# Reading a Nanobody Interface: Mutations Against a Putative Endonuclease

The target is a putative endonuclease from Bacteroidota, possibly one domain of a longer protein. The binder is a nanobody, numbered sequentially along the chain shown.

Target sequence: MKTLGTHNYYVYILTNKYKTVLYTGVTNDLKKRLYWHQNPEAIDKNFTFRYKCFFLIYFELFADIDTAIAREKQIKGWIRSKKDNLINEFNPKWKFLNDEI

Starting nanobody sequence: QVQLVESGGGLVQAGGTLKLSCAASGSISSFNVLAWYRQAPGKQRELVASIPAGILTYYADSVKGRFTISKDNAENTLYLRMNSLKPEDTAVYYCKASRPLPGGMYYYWGQGTQVTVSS

Backbone model:
Amino acid sequence: MKTLGTHNYYVYILTNKYKTVLYTGVTNDLKKRLYWHQNPEAIDKNFTFRYKCFFLIYFELFADIDTAIAREKQIKGWIRSKKDNLINEFNPKWKFLNDEI
Amino acid sequence: QVQLVESGGGLVQAGGTLKLSCAASGSISSFNVLAWYRQAPGKQRELVASIPAGILTYYADSVKGRFTISKDNAENTLYLRMNSLKPEDTAVYYCKASRPLPGGMYYYWGQGTQVTVSS
């Protein structure tokens, strides 16, 4: 996985198999976080497990945690069409990127 | 404040090859997406190829197998190698970079370089 510096923070978007539900998150370890989404401790309270949002379709890299958190909050507040536009520029075919990282 | 400058365009016969360069005034390793777009006369600007997150590659169906996008972080330069050029590839080609910063995603565009493919 490519990094930008001494600290790596990721803002990412997951979707379900049918690409109908989106989840936005932030982490310092994207591979570990993707595994956790598929294997949560409390499955009845975990959004991504409940809605099968296991598929990575977008991510951004940050060296600074405060910037990453601010970006994640910004994206979470967007309507679906704005999130779609962001994803379309990054990943026009909406491929599942889990094995690419 | 990043500047992008394209070069390498020109007139070429169908079947020919060109290599476009996009020199950045700063480090390209900090950009979330590096991309080439093109705009033909009377048409909307369209995505040709990109390097999302510095490790992925995307190609529009119309250029897949003929064009190759690449970058050189040490030289801060993005490239587009275009083989088997067709008249429909005629367009102004633009370099684009995107970077998430406080306040949102910031986009930077070059001024473009003309590619003309003659029959």

Every structure and every change in binding described here is computed, not measured at the bench. Whether any of these designs really binds is unknown.

In the starting model, the nanobody's three binding loops (CDRs) meet a mixed surface. At its centre is target Phe90, at the end of a helix, touched by binder Asn32 and Val33 from CDR1 and by Pro52, Ala53 and Leu56 from CDR2. Ala53 also rests on target Phe59, in a neighbouring strand. Elsewhere in CDR2, Ile55 meets target Lys2, Leu56 reaches target Leu97 and Glu100, and Tyr58 lies against target Pro92 and Lys93. Framework residue Asp61 forms a salt bridge with Lys93. In CDR3, Lys96 pairs with target Glu89, Tyr107 hydrogen-bonds to the same glutamate, and Pro100 sits on target Glu60 and Phe62.

Each trial applies its mutations to the incumbent, the best design so far. A variant that is predicted to bind better replaces it; otherwise the incumbent stands.

## 1. Proline 100 to aspartate and proline 102 to isoleucine

Both mutations fall in CDR3. Pro100 packs against target Glu60 and Phe62, while Pro102 only grazes target Thr67. The double mutant is a far poorer predicted binder, and the starting design remains the incumbent. The model finds no reliable placement for it, so no new contacts can be read. Losing the rigid ring of Pro100 may contribute, but with two mutations made together, neither can be blamed alone.

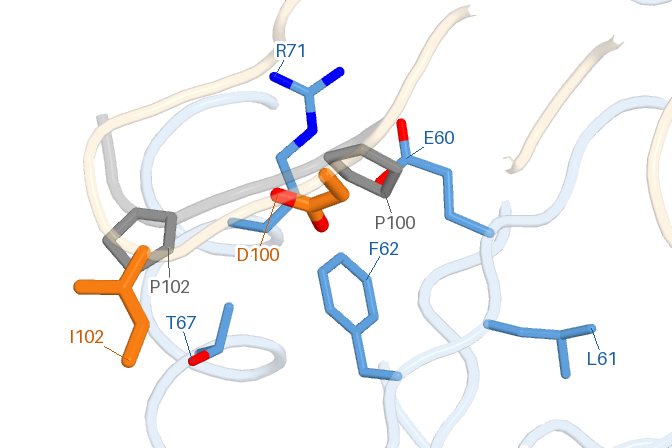
Proline 100 to aspartate and proline 102 to isoleucine near target Glu60, Phe62 and Thr67, with old side chains gray, new ones orange and target residues blue. Here and below, any dashes link polar atoms that lie close in one sampled model; the text counts only contacts that most of the models share.

## 2. Proline 100 to arginine

This trial changes Pro100 alone, exchanging a compact ring on target Glu60 and Phe62 for a long, positively charged chain. The mutation is predicted to impair binding severely, and the incumbent stays. Again the model offers no trustworthy pose. Arginine's charge is opposite to that of Glu60, so charge repulsion cannot be a general explanation for failure here. What arginine and aspartate share is the loss of proline's stiffness, which probably matters to the shape of the loop.

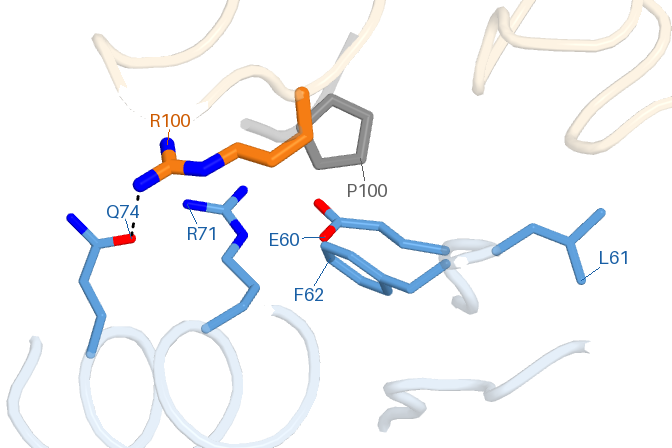
Proline 100 to arginine, close to target Glu60, Phe62 and Arg71.

## 3. Asparagine 32 to glycine

Asn32, in CDR1, packs against target Phe90. Glycine takes away the whole side chain. Affinity is expected to fall sharply, and the incumbent is unchanged. The variant's interface is not resolved with confidence, but the simplest inference is that glycine has no side chain with which to cover the aromatic surface.

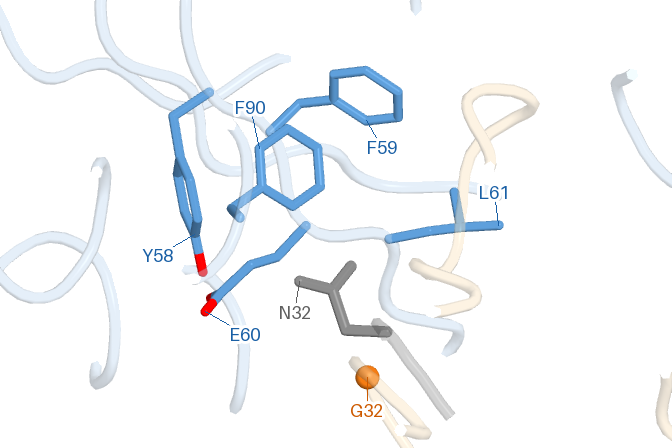
Asparagine 32 to glycine, with target Phe59, Glu60 and Phe90 nearby.

## 4. Isoleucine 55 to leucine

Ile55, in CDR2, lies against target Lys2. Leucine is equally greasy and has the same number of atoms, but branches at a different point. Even so, the variant is a poorer predicted binder, by a plain though not extreme margin, and the incumbent holds. With no dependable pose for Leu55, the contacts do not explain the loss; side-chain shape is a possible cause, since size and polarity hardly change.

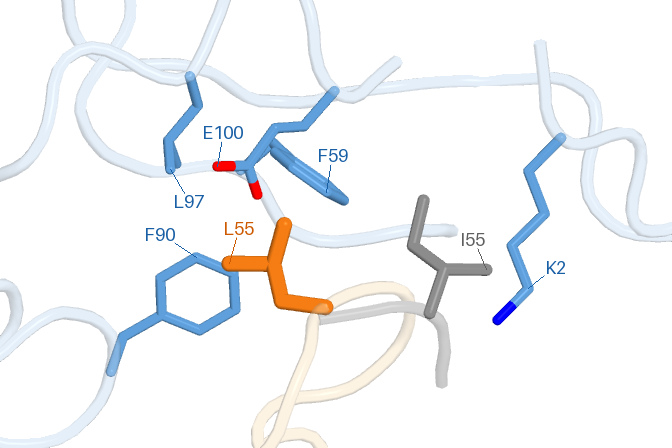
Isoleucine 55 to leucine, beside target Lys2, Phe90 and Glu100.

## 5. Serine 30 to methionine

Ser30 is in CDR1 but makes no steady contact with the target. Methionine gives it a longer, more hydrophobic side chain. Predicted binding stays about the same, so the incumbent is kept. Met30 finds no lasting partner either, which fits the flat result: extra bulk brings little if it does not settle on the target.

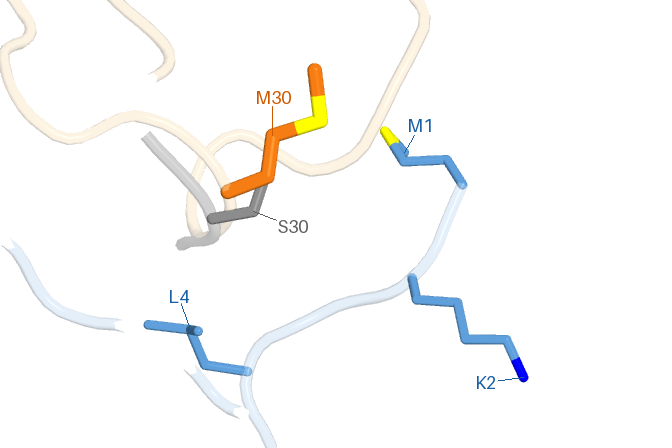
Serine 30 to methionine, with target Met1, Lys2 and Leu4 as the nearest neighbours.

## 6. Proline 100 to isoleucine

Here Pro100, resting on target Glu60 and Phe62, gives way to a branched hydrophobic residue. The isoleucine variant is expected to bind far less tightly than the incumbent, which is retained. No confident arrangement emerges. Because isoleucine is hydrophobic, a greasy character alone evidently does not replace proline in this model; the ring's restraint on the backbone remains a plausible reason.

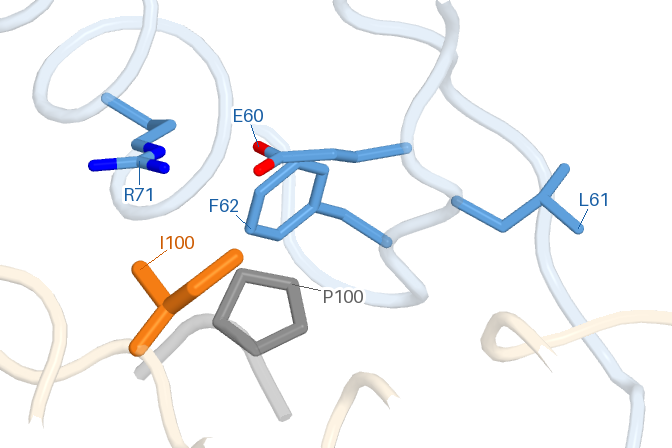
Proline 100 to isoleucine, near target Glu60, Leu61 and Phe62.

## 7. Proline 100 to leucine

Leucine offers another hydrophobic side chain at the same CDR3 position, in place of the proline that touches target Glu60 and Phe62. It too is predicted to weaken binding greatly, leaving the incumbent in place. The model cannot place this variant reliably. Moving the branch point along the side chain does not rescue the position, which again is consistent with a need for proline's rigidity.

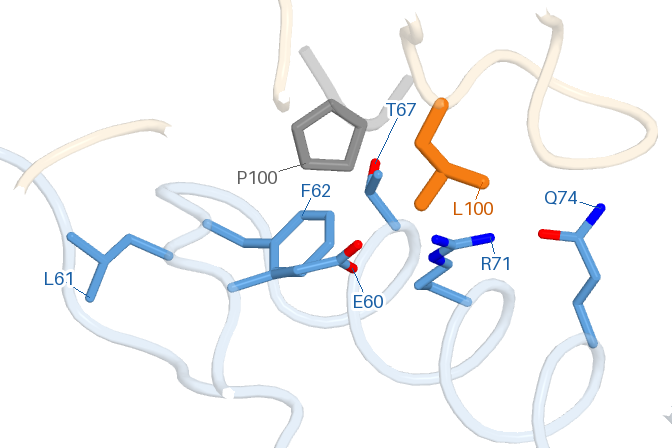
Proline 100 to leucine, near target Glu60, Phe62 and Thr67.

## 8. Asparagine 32 to arginine and methionine 105 to isoleucine

Asn32 packs on target Phe90 from CDR1. Met105, in CDR3, makes only light contact with target Tyr58, Glu60, Arg71 and Leu86. The pair is a poorer predicted binder, and neither mutation is carried forward. No reliable pose shows where the new side chains go. The bulk and charge of arginine may fit badly beside Phe90, but the trial does not separate its effect from that of Ile105.

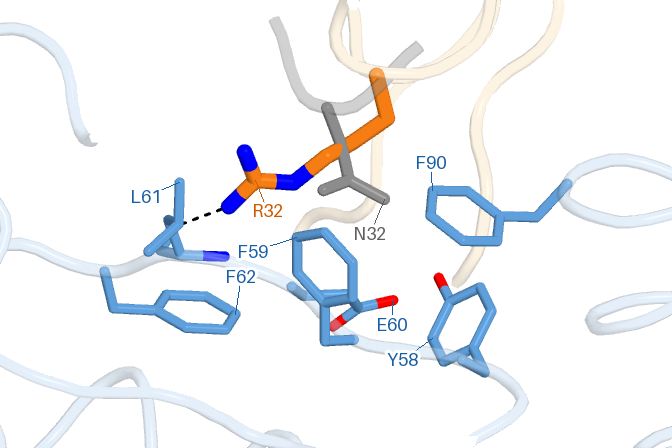
The double mutant at asparagine 32 to arginine, with target Phe59, Glu60 and Phe90 in view.

## 9. Glycine 104 to phenylalanine

Gly104 is in CDR3, where it brushes target Arg71 and Gln74. Phenylalanine puts a large aromatic ring where there was no side chain. Predicted affinity drops heavily, and the incumbent survives. The model gives no confident position for the ring. The likely problem is size: a spot occupied by glycine may have no room for so much bulk.

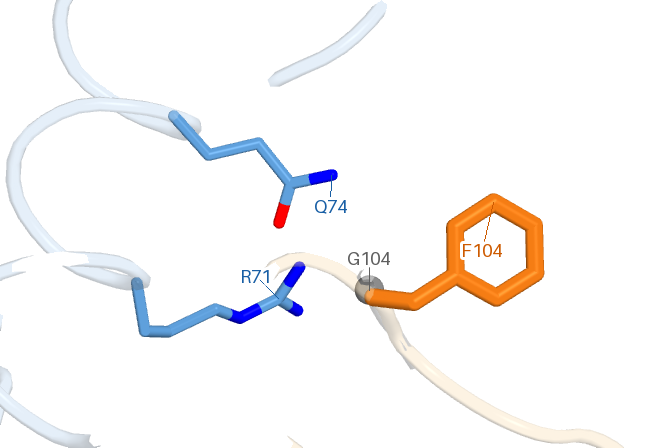
Glycine 104 to phenylalanine, facing target Arg71 and Gln74.

## 10. Asparagine 32 to phenylalanine and alanine 53 to arginine

Asn32 packs on target Phe90, and Ala53, in CDR2, touches both Phe59 and Phe90. The mutations place an aromatic ring at the first position and a long, charged chain at the second. Together they are predicted to harm binding badly, so both are discarded. Their contacts cannot be read with confidence. A charged group is an awkward neighbour for two phenylalanines, though the damage could come from either mutation or from both.

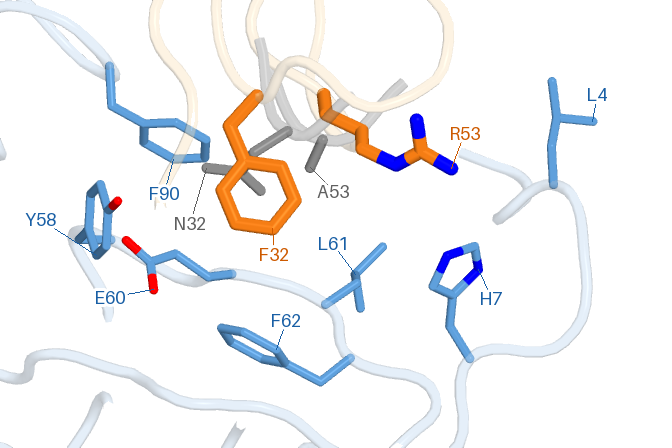
Asparagine 32 to phenylalanine and alanine 53 to arginine, near target Leu4, Leu61 and Phe90.

## 11. Asparagine 32 to glutamine and lysine 96 to arginine

Asn32 again starts from its contact with target Phe90, while Lys96, in CDR3, holds a salt bridge with target Glu89. Both replacements keep the character of the original: glutamine is a longer amide, and arginine is still positively charged. This variant is a better predicted binder and becomes the incumbent, with both mutations carried forward. The side chain of Gln32 now hydrogen-bonds to the backbone of target Phe59 and packs on Glu60 and Phe90; Arg96 preserves the salt bridge. Glutamine's extra length probably allows the added contacts, but the gain belongs to the pair until each is tested alone.

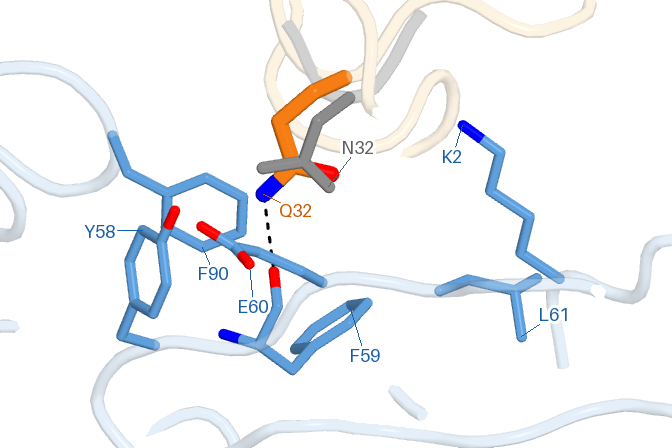
Asparagine 32 to glutamine, among target Phe59, Glu60 and Phe90.

## 12. Tyrosine 58 to phenylalanine

Binder Tyr58, in CDR2, packs on target Pro92 and Lys93. Phenylalanine keeps the ring and removes only the hydroxyl. The mutation leaves predicted binding essentially unchanged, and the incumbent stays. Phe58 packs on the same two residues, which suggests that the aromatic ring does most of the work here and the hydroxyl little.

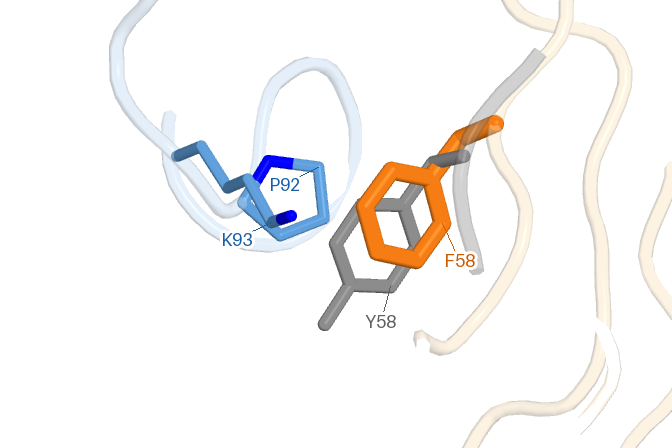
Binder tyrosine 58 to phenylalanine, against target Pro92 and Lys93.

## 13. Arginine 96 to leucine

Arg96, carried by the incumbent, forms a salt bridge with target Glu89. Leucine is hydrophobic and uncharged. The variant is predicted to bind far more weakly, and Arg96 is kept. Although the new pose is unreliable, leucine cannot form a salt bridge, and leaving Glu89 without its charged partner is a likely cause.

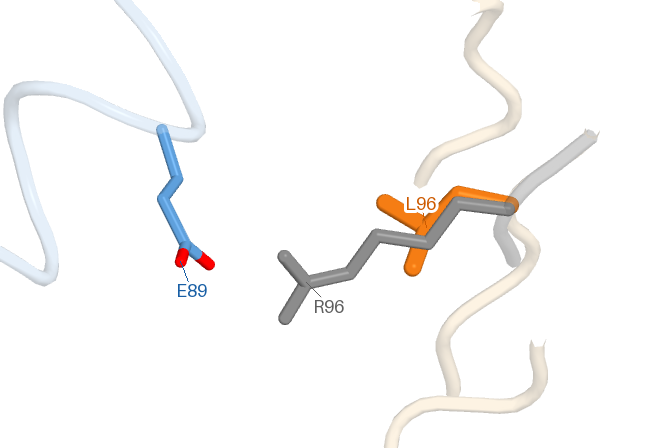
Arginine 96 to leucine, opposite target Glu89.

## 14. Phenylalanine 31 to glutamine

Phe31, in CDR1, hydrogen-bonds to target Lys2 through its backbone rather than its ring. Glutamine replaces the aromatic side chain with a polar one. This mutation is expected to reduce affinity, and the incumbent remains. Gln31 has no steady contact with the target, so the backbone bond to Lys2 disappears. Perhaps the large ring helps hold the loop in position, though the contacts alone cannot show this.

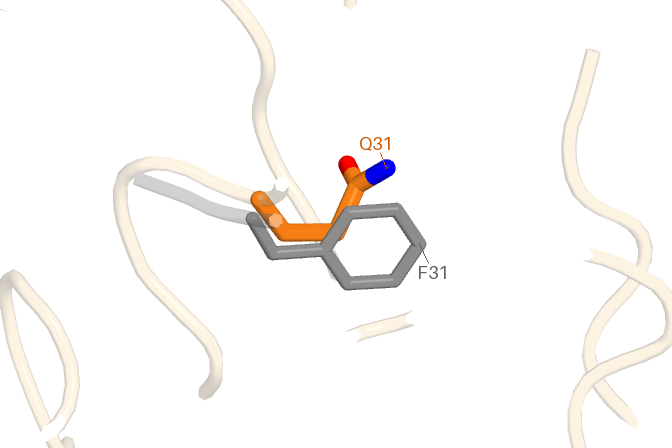
Phenylalanine 31 to glutamine in CDR1, with no target residue close enough to be drawn.

## 15. Glycine 54 to leucine

Gly54, in CDR2, does little more than brush target Lys2. Leucine gives the position a hydrophobic side chain. The mutation is predicted to improve binding, and Leu54 joins the incumbent. It packs on target Phe59, as does neighbouring Ile55. Binder Tyr37 gains a hydrogen bond to Glu89 and Leu47 a contact with Pro92, while Ala53 loses its firm packing on Phe59 and Phe90, and Leu56 its contact with Leu97. The probable benefit is more hydrophobic cover over the target's strand.

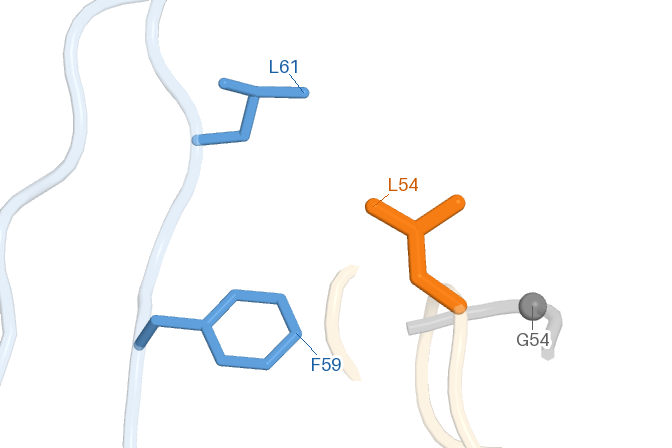
Glycine 54 to leucine, near target Phe59 and Leu61.

## 16. Alanine 53 to isoleucine

With Leu54 in place, Ala53 only skims target Phe59 and Phe90. Isoleucine enlarges this small CDR2 side chain without adding polarity. The result is a better predicted binder, and Ile53 enters the incumbent. It packs on target Leu4 and Leu61; Leu54 also reaches Leu61, and Ile55 reaches Glu100. Tyr37 loses its hydrogen bond to Glu89, evidently a tolerable cost. The likely reason for the gain is that a larger hydrophobic residue suits the two target leucines.

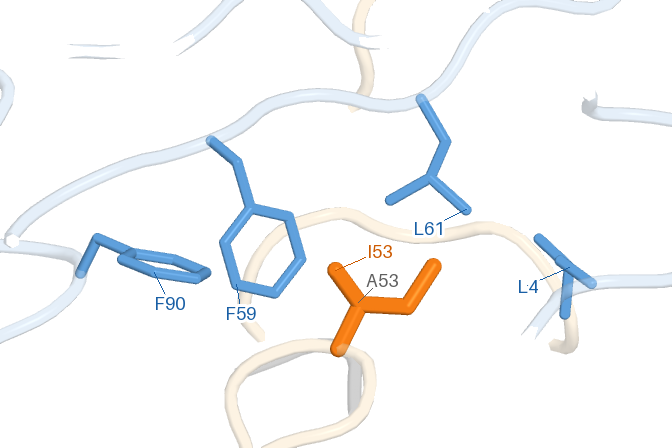
Alanine 53 to isoleucine, close to target Leu4, Phe59 and Leu61.

## 17. Proline 100 to lysine and proline 102 to leucine

In the incumbent, Pro100 packs on target Phe62 and Pro102 on target Thr67. Lysine brings length and positive charge to the first position, leucine a flexible hydrophobic chain to the second. The double mutant is predicted to impair binding, and both prolines are retained. This time the contacts are visible: Lys100 packs on Glu60 and Phe62, and its side chain hydrogen-bonds to the backbone of Leu61. Tyr37 also regains its bond to Glu89. Against this, Leu102 barely meets Thr67, Gln32 loses its packing on Glu60, and the backbone bond from Gly103 to Gln74 is gone. The losses may outweigh the gains, but the contacts do not settle the matter or separate the two mutations.

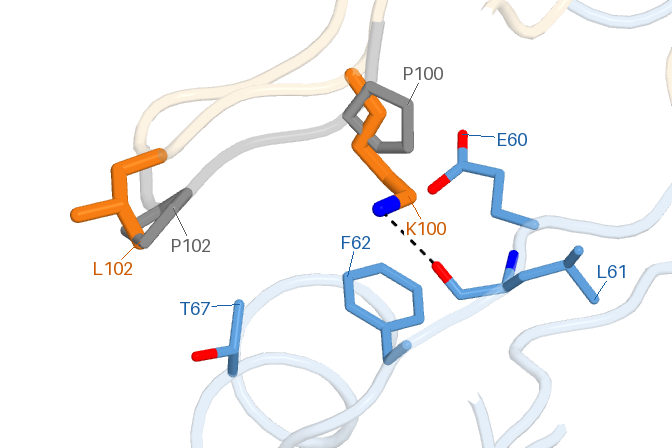
Proline 100 to lysine and proline 102 to leucine, near target Glu60, Phe62 and Thr67.

## 18. Valine 33 to histidine and arginine 96 to tyrosine

Val33, in CDR1, packs on target Glu89 and Phe90, and Arg96 forms its salt bridge with Glu89. The mutations put a polar ring at the first position and an uncharged aromatic one at the second. Predicted binding suffers a large loss, and the incumbent is unchanged. No dependable pose is available. Tyrosine, like leucine before it, cannot supply the positive charge that faces Glu89, which probably contributes; the share due to His33 is unknown.

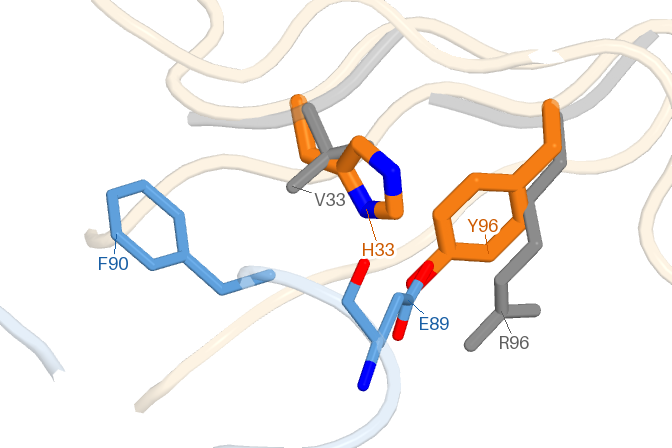
Valine 33 to histidine and arginine 96 to tyrosine, beside target Glu89 and Phe90.

## The final design

The overall best design is the incumbent from trial 16. It carries asparagine 32 to glutamine, alanine 53 to isoleucine, glycine 54 to leucine and lysine 96 to arginine, and is a far better predicted binder than the starting nanobody.

Final nanobody sequence: QVQLVESGGGLVQAGGTLKLSCAASGSISSFQVLAWYRQAPGKQRELVASIPILILTYYADSVKGRFTISKDNAENTLYLRMNSLKPEDTAVYYCRASRPLPGGMYYYWGQGTQVTVSS

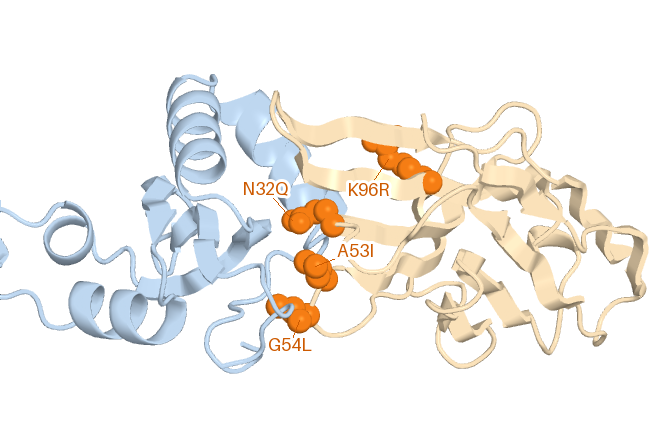
The whole final complex, with the target pale blue, the binder pale orange and the side chains that differ from the start shown as orange spheres.

## What this target wants from a binder

The predictions favor a hydrophobic CDR2 ridge. Isoleucine at 53 and leucine at 54 cover target Leu4, Phe59 and Leu61, and each helps when introduced alone. Isoleucine is preferred to leucine at 55, so shape matters as well as greasiness. At 58, an aromatic ring against Pro92 and Lys93 is enough, with or without its hydroxyl.

Around this ridge, the predictions favor a few polar partners. Position 96 wants a positive charge facing Glu89: lysine and arginine both make the salt bridge, while leucine fails alone and tyrosine fails in a pair. At 32, glutamine can bond to the strand's backbone and still cover Phe90. Glycine there is costly, and arginine and phenylalanine did poorly, though only in combination with other mutations. The salt bridge from Asp61 to Lys93 persists in the final model but was never tested by mutation.

CDR3 calls for restraint. Proline at 100 outperforms arginine, isoleucine and leucine in single mutations, and aspartate and lysine in pairs. Bulk at glycine 104 is best avoided, as is replacing phenylalanine 31 with glutamine. The broader lesson is to add hydrophobic surface where the target offers it, match the charge at Glu89, and leave the shape of the supporting loops alone.